The target is a tRNA-specific adenosine deaminase from Candidatus Hamiltonella defensa, an enzyme of the family that converts adenosine to inosine in transfer RNA; the sequence used here may be a single domain of it. The binder is a nanobody, a single antibody domain that reaches its target mainly through three loops, CDR1, CDR2 and CDR3. Structures and outcomes alike are computed: each effect is a structure prediction model's judgement of the interface, and no experiment has confirmed any of them. Residues are numbered sequentially along each chain.

Target sequence: MNIKTLPAPDSELDHHYWMRHALSLAEQAQASGEVPIGAVVVVNNQSIGEGWNQSVMCHDPTAHAEIIALRQAGRHQKNYRLVNATLYVTLEPCMMCVGAIMHSRIRGLVYGAPDPKKGGVAFLTRMMNIQVKRIDIKTDVLSQTCSRMLVDFFQQRRREQKAQVLKK

Starting nanobody: EVQLLESGGGLVQPGGSLRLSCAASGRPVSSMILAWFRQAPGKERELVSEITARGYTHYADSVKGRFTISRDNSKNTLYLQMNSLKPEDTAVYYCNAFPKVRGEFVEYWGQGTLVTVSS

Co-folded model of the target and the binder:
């Protein structure tokens, strides 16, 4: 007998479960020609906000997965302070998104893959050795998948650009 | 609705190999995240390997290099090839699916298949 389950509000957080949710959103971004990044905001083991990268289609440099998910969560809670929430995102947030995360007063941040070039969490961690105690941060949840998806996306973009130049 | 049926478990000696199968119905295996979990006696269920709808894979550190997840879209079946098996791999192995149903992600589990690695 197959068992269909939904997370209960009172269950302990399952980081793999919620990162799979974020990954599925990232695959939607990829299918739409966007950078494959997905995010979900979770309170009491329930999704209260979802986002995937939409910067290209919305012509909006701030339309990152994290920002969209945080906006939805704020509307859902009718409160910009998300103190009991955890944000799951497939890639280390950039400095803009780390700023938004800090303003949201979110309790936890879980990300899949580090971003050595644009990652704001690594930078904030070095500076935050003074201020570190406000957000519970976890990384490397399904990082192999999260990283490969991004690498493949940017490699494909480079091939497409190169092919167009050669045809001229 | 998704239904999952595992097979291929059994008793094997250390160093041996097994191939687990999970026949899926209700939705194509190419349209959802699929995974293998395992639960050893007295332990919590843990992720072994996962494949996304677009084919990206993940492996637990304890099985990386020894196990290979794959799928056959024409048979709508998920596989786990397990090589170089160790006594620590003894567990009930569960097939798991994570489709989007009516706008929400929903988790489905198979009933499990027992793998015993013992000399």
């Amino acid at each position: 007998m197959n068992i269909k389950t939904l997370p209960a509000p009172d269950s302990e957080l399952d980081h793999h479960y919620w990162m799979r949710h974020a990954l599925s959103l990232a695959e939607q971004a990829q299918a739409s020609g966007e950078v494959p990044i997905g995010a979900v905001v979770v309170v009491n083991n329930q999704s209260i906000g979802e986002g995937w990268n939409q910067s290209v289609m919305c012509h909006d440099p701030t339309a990152h997965a994290e920002i969209i998910a945080l906006r939805q969560a704020g509307r859902h809670q009718k409160n910009y302070r998300l103190v009991n929430a955890t944000l799951y995102v497939t890639l280390e947030p950039c400095m803009m998104c780390v700023g938004a995360i800090m303003h949201s007063r979110i309790r936890g941040l879980v990300y899949g893959a580090p971003d050595p070039k644009k990652g704001g969490v690594a930078f904030l961690t070095r500076m935050m050795n003074i201020q570190v105690k406000r957000i519970d941060i976890k990384t490397d949840v399904l990082s192999q998948t999260c990283s490969r998806m991004l690498v493949d996306f940017f490699q494909q973009r480079r091939r497409e650009q190169k092919a167009q130049v050669l045809k001229k | 609705e998704v239904q999952l049926l595992e097979s291929g478990g059994g008793l094997v000696q250390p160093g041996g190999s097994l191939r687990l199968s999970c026949a899926a119905s209700g939705r194509p295996v190419s349209s959802m995240i699929l995974a293998w979990f395992r639960q050893a006696p007295g332990k919590e269920r843990e992720l072994v390997s996962e494949i996304t709808a677009r084919g990206y894979t993940h492996y637990a550190d304890s099985v990386k290099g020894r196990f290979t997840i794959s799928r056959d879209n024409s048979k709508n079946t998920l596989y786990l090839q397990m090589n170089s098996l160790k006594p620590e791999d003894t567990a009930v192995y569960y097939c798991n699916a994570f489709p989007k149903v009516r706008g929400e992600f929903v988790e489905y589990w198979g009933q499990g298949t027992l793998v015993t690695v013992s000399s």

In the starting model, the nanobody sits across two helical stretches of the target. Its CDR2 lies between them: binder Arg54 and Tyr56 reach target Glu27 and Gln30, while Tyr56, Thr57, His58 and Tyr59 meet the stretch from Leu142 to Asp152. Its CDR3 covers target Tyr17, Arg20 and His21, with binder Phe98 packed against all three. Binder Glu50 and Glu107 each form a salt bridge, a pairing of opposite charges, with target Arg20. Near the end of CDR3, the binder also touches the target's first few residues. This design is the first template.

Problem: The first mutant combines Y56H in CDR2 with N96E and F105R in CDR3. Can the interface absorb all three?

Solution: No, the modelled interface deteriorates sharply, and the template stays. In the template, Tyr56 hydrogen-bonds to target Gln30 and Asp152 and packs on Thr145, Arg148 and Met149; Asn96 hydrogen-bonds to target Arg20; Phe105 packs on target His21 and Ser24. The mutant has no reliably placed binding mode, so its new contacts cannot be read. Losing the aromatic surface of Phe105 may contribute, but the three effects cannot be separated.

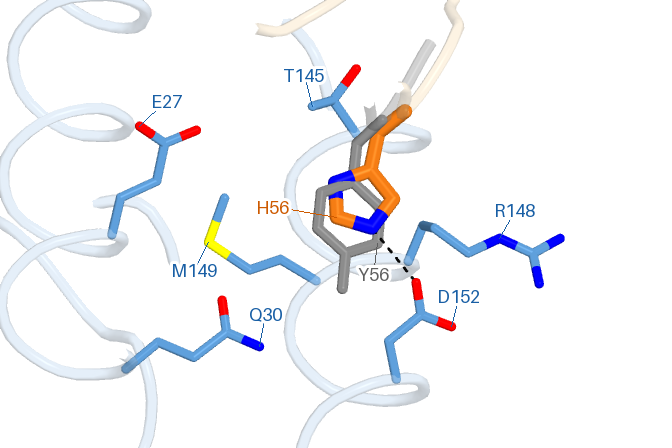
Y56H, with the old side chain in gray, the new one in orange, and target residues Glu27, Gln30, Thr145, Arg148, Met149 and Asp152 in blue. Only one of the repeated predictions is pictured each time, with dashes for its possible hydrogen bonds; only those that persist from model to model count as bonds in the text.

Problem: Two substitutions trim side chains: L34V in CDR1 and Y108V late in CDR3. What does the smaller pair do?

Solution: The pair is predicted to be beneficial, and this mutant becomes the template. Residue 34 has no steady target contact before or after. At 108, tyrosine packs on target Lys4, whereas valine packs on target Asn2; nearby, binder Val106 loses its own packing on Lys4. These contacts do not explain the gain, and nothing here shows which substitution brings it.

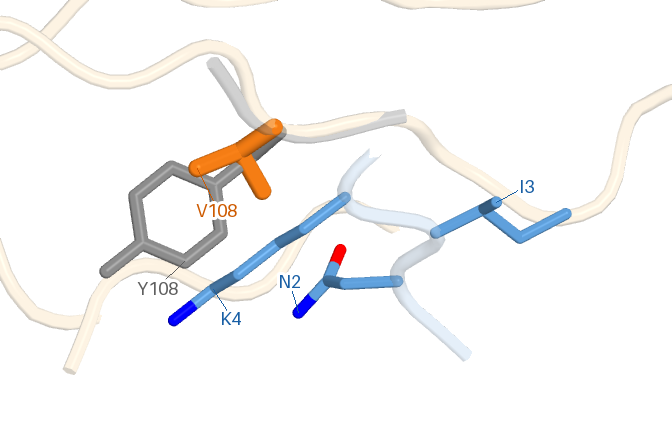
Y108V beside target residues Asn2, Ile3 and Lys4.

Problem: Now A97E, V106M and V108S change CDR3 together. Does this loop welcome a charge, a longer side chain and a small polar one?

Solution: The modelled interface deteriorates, so the template is kept. Residues 97 and 106 lack steady target contacts in both versions. Val108 packs on target Asn2, but Ser108 does not hold that contact, and binder Glu50 stops packing on target Arg20. The lost packing is consistent with the decline, though it does not single out one substitution.

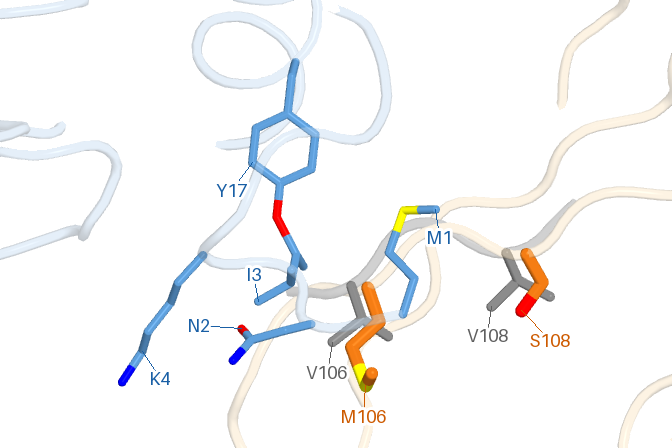
V108S and V106M near target residues Met1, Asn2, Ile3, Lys4 and Tyr17.

Problem: A mutant joins A53P in CDR2 to K100R and V108Y in CDR3. How do the two loops fare together?

Solution: This combination is predicted to be deleterious, and the template does not change. Arg100 gains a salt bridge with target Glu50, where Lys100 only grazes target Gln28. Against that, the backbone hydrogen bonds from binder residues 53 and 54 to target Glu27 disappear, leaving Pro53 with only a slight touch. Tyr108 also loses valine's packing on target Asn2, while binder Glu50 gains packing on target Leu142. Perhaps the losses outweigh the new charge pair, but the substitutions are not tested apart.

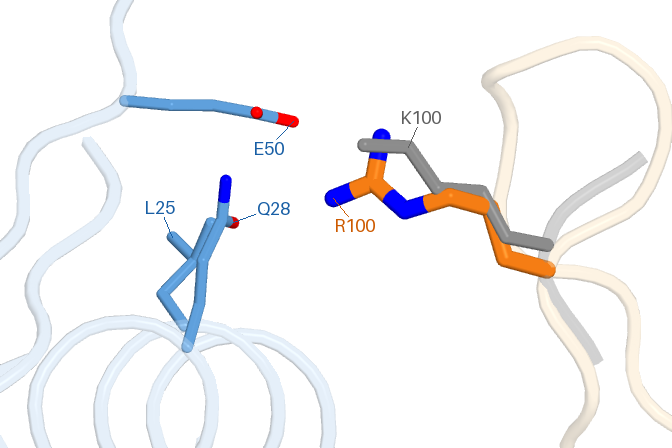
K100R beside target residues Leu25, Gln28 and Glu50.

Problem: E107F, alone, replaces a negative charge in CDR3 with an aromatic ring. Which serves better?

Solution: Neither, by this prediction: the substitution is neutral, and the template stays. Glu107 packs on target Tyr17 and pairs with target Arg20. Phe107 gives up the salt bridge but packs on target Pro7, Leu13, His16, Tyr17 and Arg20. Elsewhere, binder Glu50 shifts its packing from target Arg20 to Leu142, His58 gains a hydrogen bond to the backbone of Gln144, and Thr52 and Arg54 lose hydrogen bonds to Glu27. Wider aromatic packing may roughly offset the lost charge pairing.

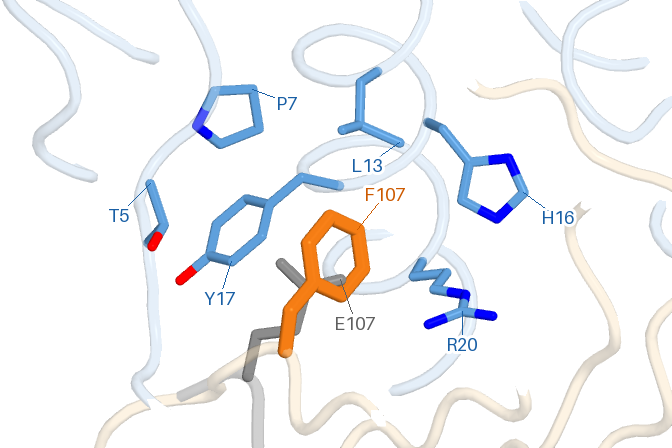
E107F among target residues Thr5, Pro7, Leu13, His16, Tyr17 and Arg20.

Problem: H58Q is a single substitution in CDR2. What can glutamine's amide offer in place of histidine's ring?

Solution: The modelled interface improves, and H58Q enters the template. His58 packs on target Leu142 and Gln144. Gln58 keeps that packing, and its side chain adds hydrogen bonds to the backbone of target Gln144 and Thr145. With no other substitution present, the gain belongs to this one; the likely reason is that the polar amide suits the exposed backbone groups here.

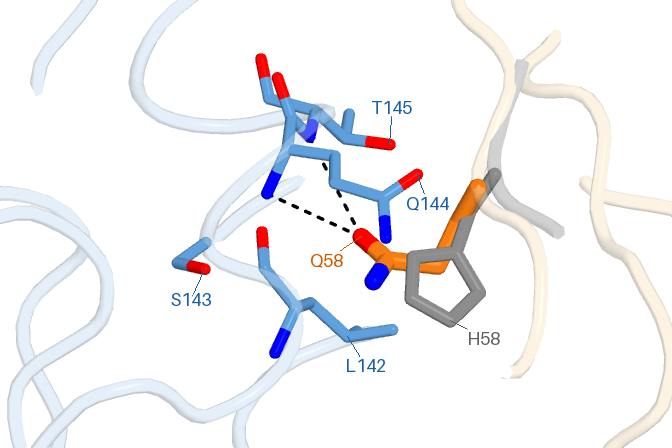
H58Q at target residues Leu142, Ser143, Gln144 and Thr145.

Problem: R54L and Y59W in CDR2 are combined with K100R in CDR3. Does the sum help or hurt?

Solution: It does neither; the mutant is predicted to be neutral, and the template is retained. Leu54 keeps the backbone hydrogen bond to target Glu27 and the packing on Glu27 and Gln30, but loses arginine's side-chain bond to Gln30. Trp59 keeps tyrosine's backbone bond to target Gln144, and Arg100 pairs with target Glu50. Binder Thr52 and Ala53 gain contacts with target Leu23 and Glu27, while Tyr56 loses its packing on Thr145 and its bond to Asp152. Gains and losses may cancel.

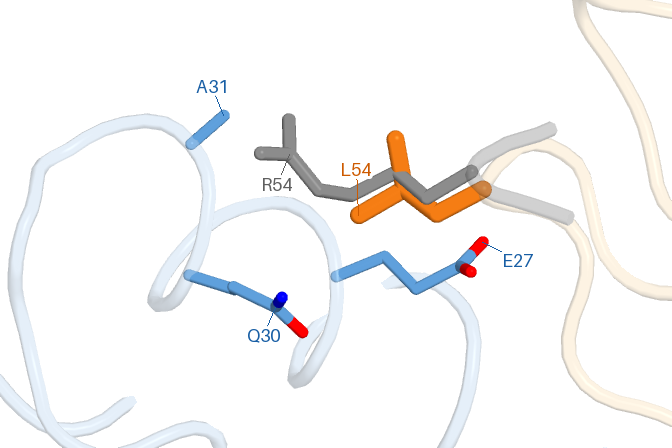
R54L beside target residues Glu27, Gln30 and Ala31.

Problem: E50Y in CDR2 comes with N96D in CDR3. What happens when one negative charge leaves and another arrives close by?

Solution: The modelled interface deteriorates sharply, and the template holds. Glu50 of the binder hydrogen-bonds to target His16 and pairs with target Arg20, to which Asn96 also hydrogen-bonds. No dependable placement emerges for the mutant, so no replacement contacts can be described. Removing the charge at 50 is a plausible cause, but N96D is present too.

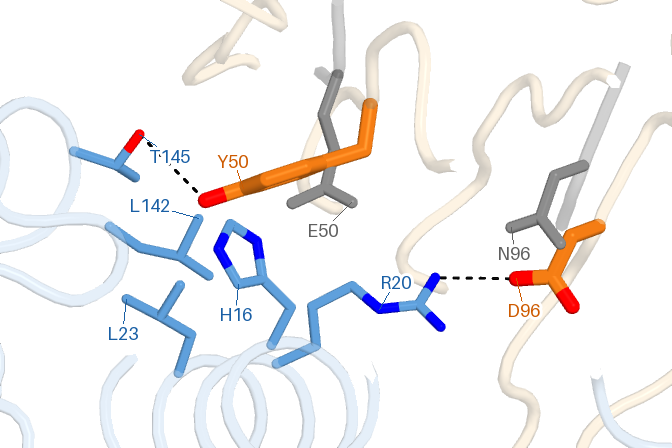
E50Y and N96D near target residues His16, Arg20, Leu23, Leu142 and Thr145.

Problem: Y59W now stands alone in CDR2. Does exchanging one aromatic side chain for a larger one matter?

Solution: Hardly: the substitution is predicted to be neutral, and Tyr59 stays in the template. Both residues make the same backbone hydrogen bond to target Gln144. Because the backbone makes this contact, the side chain probably has little influence on it.

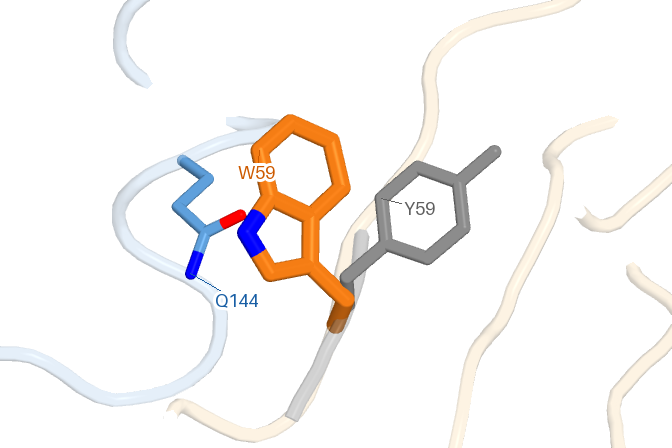
Y59W beside target residue Gln144.

Problem: E50Q, also alone, keeps nearly the same size in CDR2 but removes the charge. Is shape enough?

Solution: Not in this model. The substitution is predicted to be deleterious, and Glu50 remains in the template. Gln50 still packs on target Arg20 and adds packing on Leu142, but it loses the hydrogen bond to target His16 and the salt bridge with Arg20. Nearby, Gln58 gains a hydrogen bond to target Thr145 as Tyr56 loses its packing there. The missing negative charge is the likeliest reason for the decline.

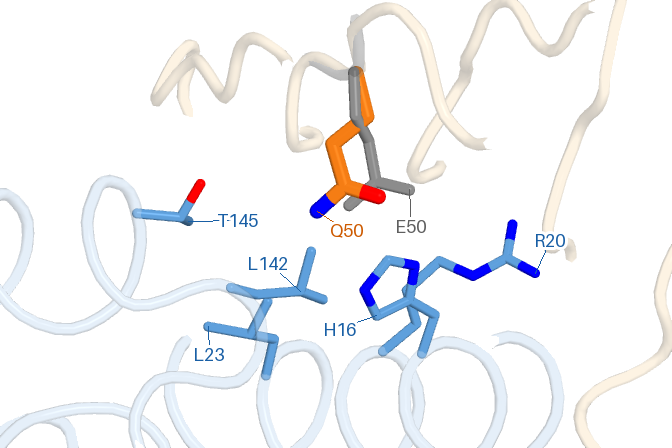
E50Q near target residues His16, Arg20, Leu23, Leu142 and Thr145.

Problem: P99L, K100R and V108T all fall in CDR3. What does this trio do to the loop?

Solution: The modelled interface improves, and all three substitutions join the template. Residues 99 and 108 have no steady target contact before or after. At 100, a grazing touch on target Gln28 becomes a salt bridge between Arg100 and target Glu50. That charge pairing may help, but K100R has also appeared in a deleterious mutant and a neutral one, so the credit stays with the trio.

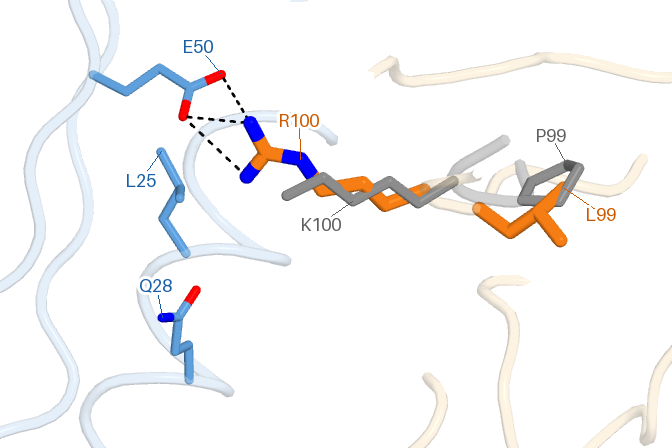
K100R and P99L near target residues Leu25, Gln28 and Glu50.

Problem: F105W enlarges an aromatic side chain in CDR3. Is there anything to be won from the extra size?

Solution: No clear change follows: F105W is predicted to be neutral and is not carried forward. Trp105 retains phenylalanine's packing on target His21 and Ser24 and adds a hydrogen bond to target Glu50. Binder Thr52 also gains packing on target Leu23. Why these additions bring no benefit is not evident from the contacts.

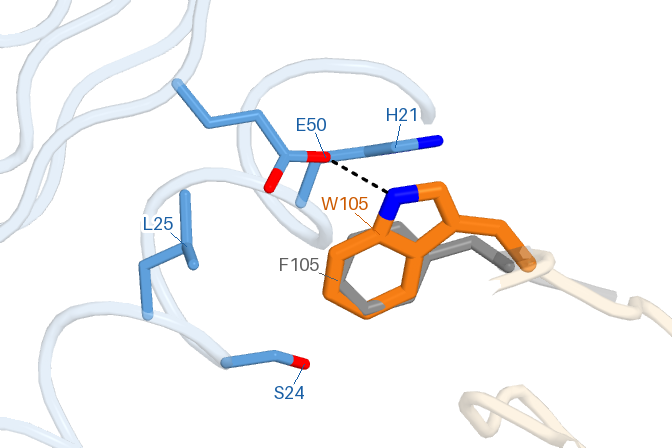
F105W beside target residues His21, Ser24, Leu25 and Glu50.

Problem: One substitution falls in each loop: I33T in CDR1, T57I in CDR2 and R100Y in CDR3. Can the interface tolerate the set?

Solution: The set is predicted to be deleterious, and the template is unchanged. Thr33 only brushes target Arg20, where isoleucine packs; Ile57 loses threonine's backbone hydrogen bond to target Thr145; and Tyr100 replaces the salt bridge to target Glu50 with slight touches. Binder Thr52 and Arg54 also lose contacts with target Glu27, against one gain, Trp109 packing on Leu13. The broad loss of contacts fits the decline but leaves the share of each substitution open.

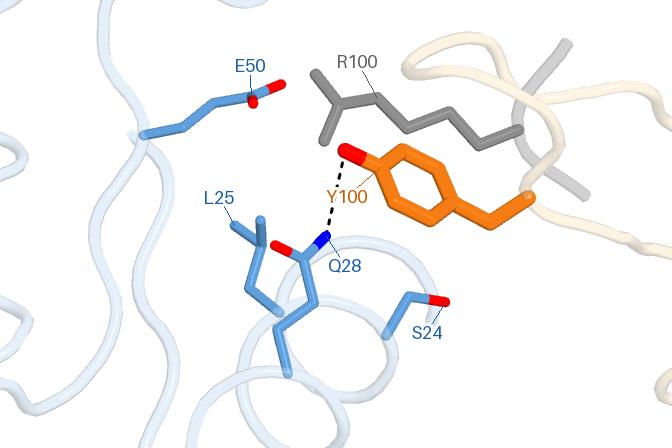
R100Y among target residues Ser24, Leu25, Gln28 and Glu50.

Problem: F98Q and R100H make two CDR3 side chains different in character. Could new hydrogen bonds compensate for what they replace?

Solution: Apparently not, since the modelled interface deteriorates sharply and the template stays. Gln98 hydrogen-bonds to target Arg20 and the backbone of Tyr17, but loses phenylalanine's packing on His21. His100 bonds to and packs on target His21 instead of pairing with Glu50. Around them, binder Phe37 moves from target His16 to Arg20, Glu50 trades its bond to His16 for packing on Leu142, and Arg54 loses its backbone bond to Glu27; Trp109 gains packing on Leu13. Lost aromatic surface at 98 may matter, but the pair is not separated.

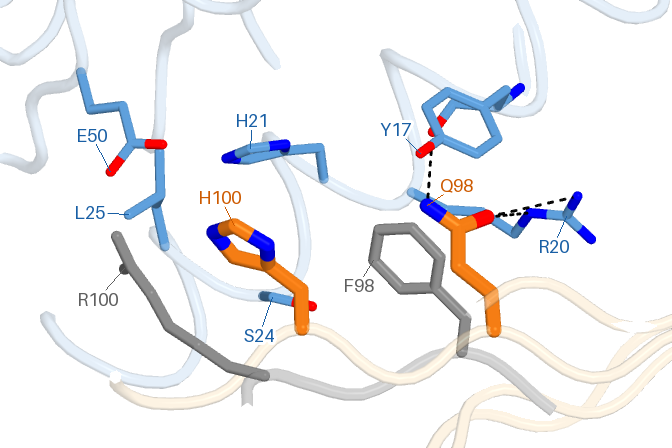
F98Q and R100H near target residues Tyr17, Arg20, His21, Ser24, Leu25 and Glu50.

Problem: Q58Y in CDR2 and R100F in CDR3 each introduce an aromatic ring. Is more ring surface an advantage?

Solution: Not for this pair: it is predicted to be strongly deleterious, and the template is kept. Tyr58 packs on target Leu142 but loses glutamine's contacts with Gln144 and Thr145. Phe100 gives up the salt bridge, yet packs on target Leu25, Glu50 and Trp52 and makes a backbone hydrogen bond to Gln28. Meanwhile, binder Ile33 shifts from target Arg20 to Ser24, Phe37 leaves Leu13 and His16 for Arg20, and Ala53 gains a backbone bond to Glu27. The bulky rings may displace their neighbours, but the two substitutions cannot be judged separately.

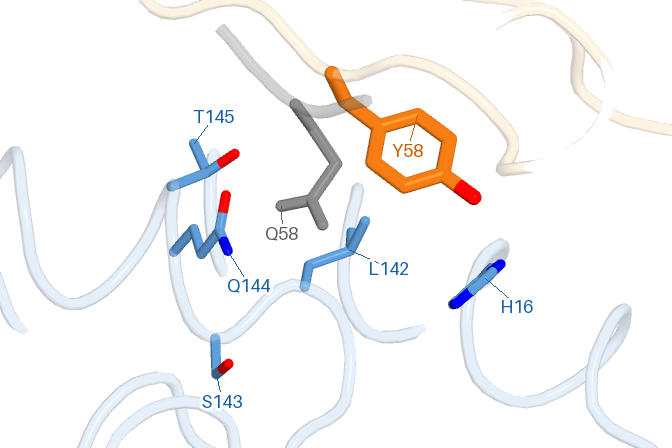
Q58Y beside target residues His16, Leu142, Ser143, Gln144 and Thr145.

Problem: A53N puts a larger, polar side chain on CDR2. Can it use target Glu27 nearby?

Solution: The modelled interface deteriorates, and Ala53 stays in the template. Asn53 touches target Glu27 only slightly, just as alanine does. Its neighbours lose more: Thr52 its hydrogen bond to Glu27, and Arg54 its backbone bond to and packing on the same residue. The extra size probably disturbs this stretch without earning a contact of its own.

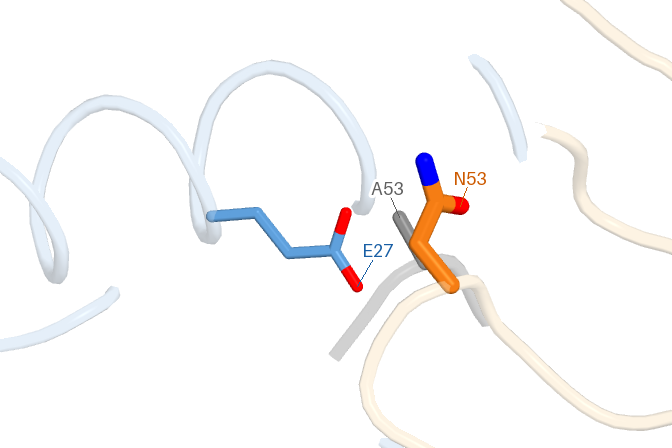
A53N beside target residue Glu27.

Problem: T52F replaces a small polar residue in CDR2 with a large aromatic one. Does greater packing pay?

Solution: The substitution is predicted to be strongly deleterious, and Thr52 remains in the template. Phe52 packs on target Leu23, Glu27 and Thr145, but loses threonine's hydrogen bond to Glu27. Binder Phe37 loses its packing on target Leu13 and His16, and Thr57 its backbone bond to Thr145, while Ala53 and Gln58 gain hydrogen bonds to Glu27 and Thr145. The ring is probably too bulky for this position, despite its own new contacts.

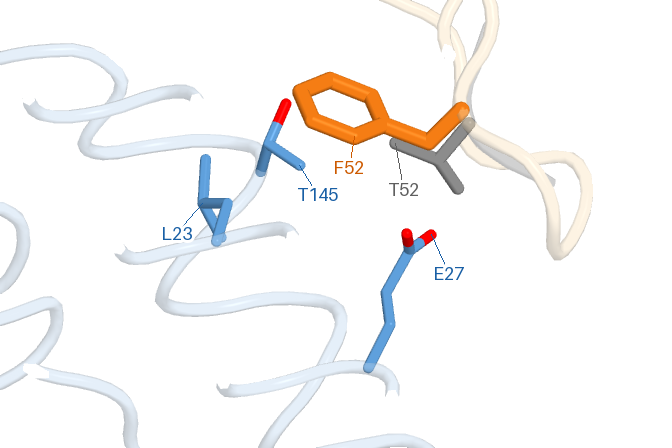
T52F among target residues Leu23, Glu27 and Thr145.

The overall best design is therefore the template that carries L34V, H58Q, P99L, K100R and Y108T relative to the start. Its modelled interface is much improved over the starting one, and its placement is predicted with confidence.

Final nanobody: EVQLLESGGGLVQPGGSLRLSCAASGRPVSSMIVAWFRQAPGKERELVSEITARGYTQYADSVKGRFTISRDNSKNTLYLQMNSLKPEDTAVYYCNAFLRVRGEFVETWGQGTLVTVSS

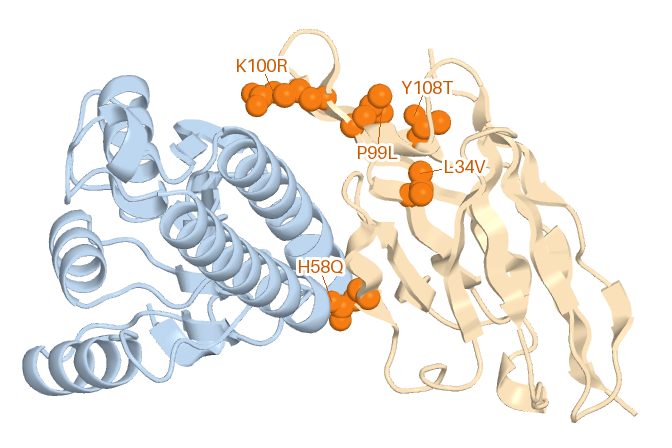
The whole final complex, with the target in pale blue, the binder in pale orange, and the side chains that differ from the start as orange spheres.

What, then, does this target want from a binder? The predictions favor a negative charge at binder position 50, facing target His16 and Arg20; a neutral residue of similar size does worse. At 58 they favor glutamine, which packs on target Leu142 and Gln144 while bonding to the nearby backbone. Positions 52 and 53 call for small side chains beside target Glu27: phenylalanine at 52 and asparagine at 53 each do harm alone.

In CDR3, an aromatic residue at 105 suits target His21 and Ser24, with phenylalanine and tryptophan predicted to be equivalent. Phenylalanine at 98 and arginine at 100, facing target Glu50, look worth keeping, though their evidence comes from combined substitutions. The same caution covers Tyr56 and the smaller residues at 34 and 108. Positions 59 and 107 are more permissive: tryptophan at 59 or phenylalanine at 107 changes little.

What the predictions advise against is discarding the charge at 50, crowding 52 and 53, or counting new contacts as proof of progress. Several mutants gain packing or hydrogen bonds and still decline, often as neighbouring contacts are lost.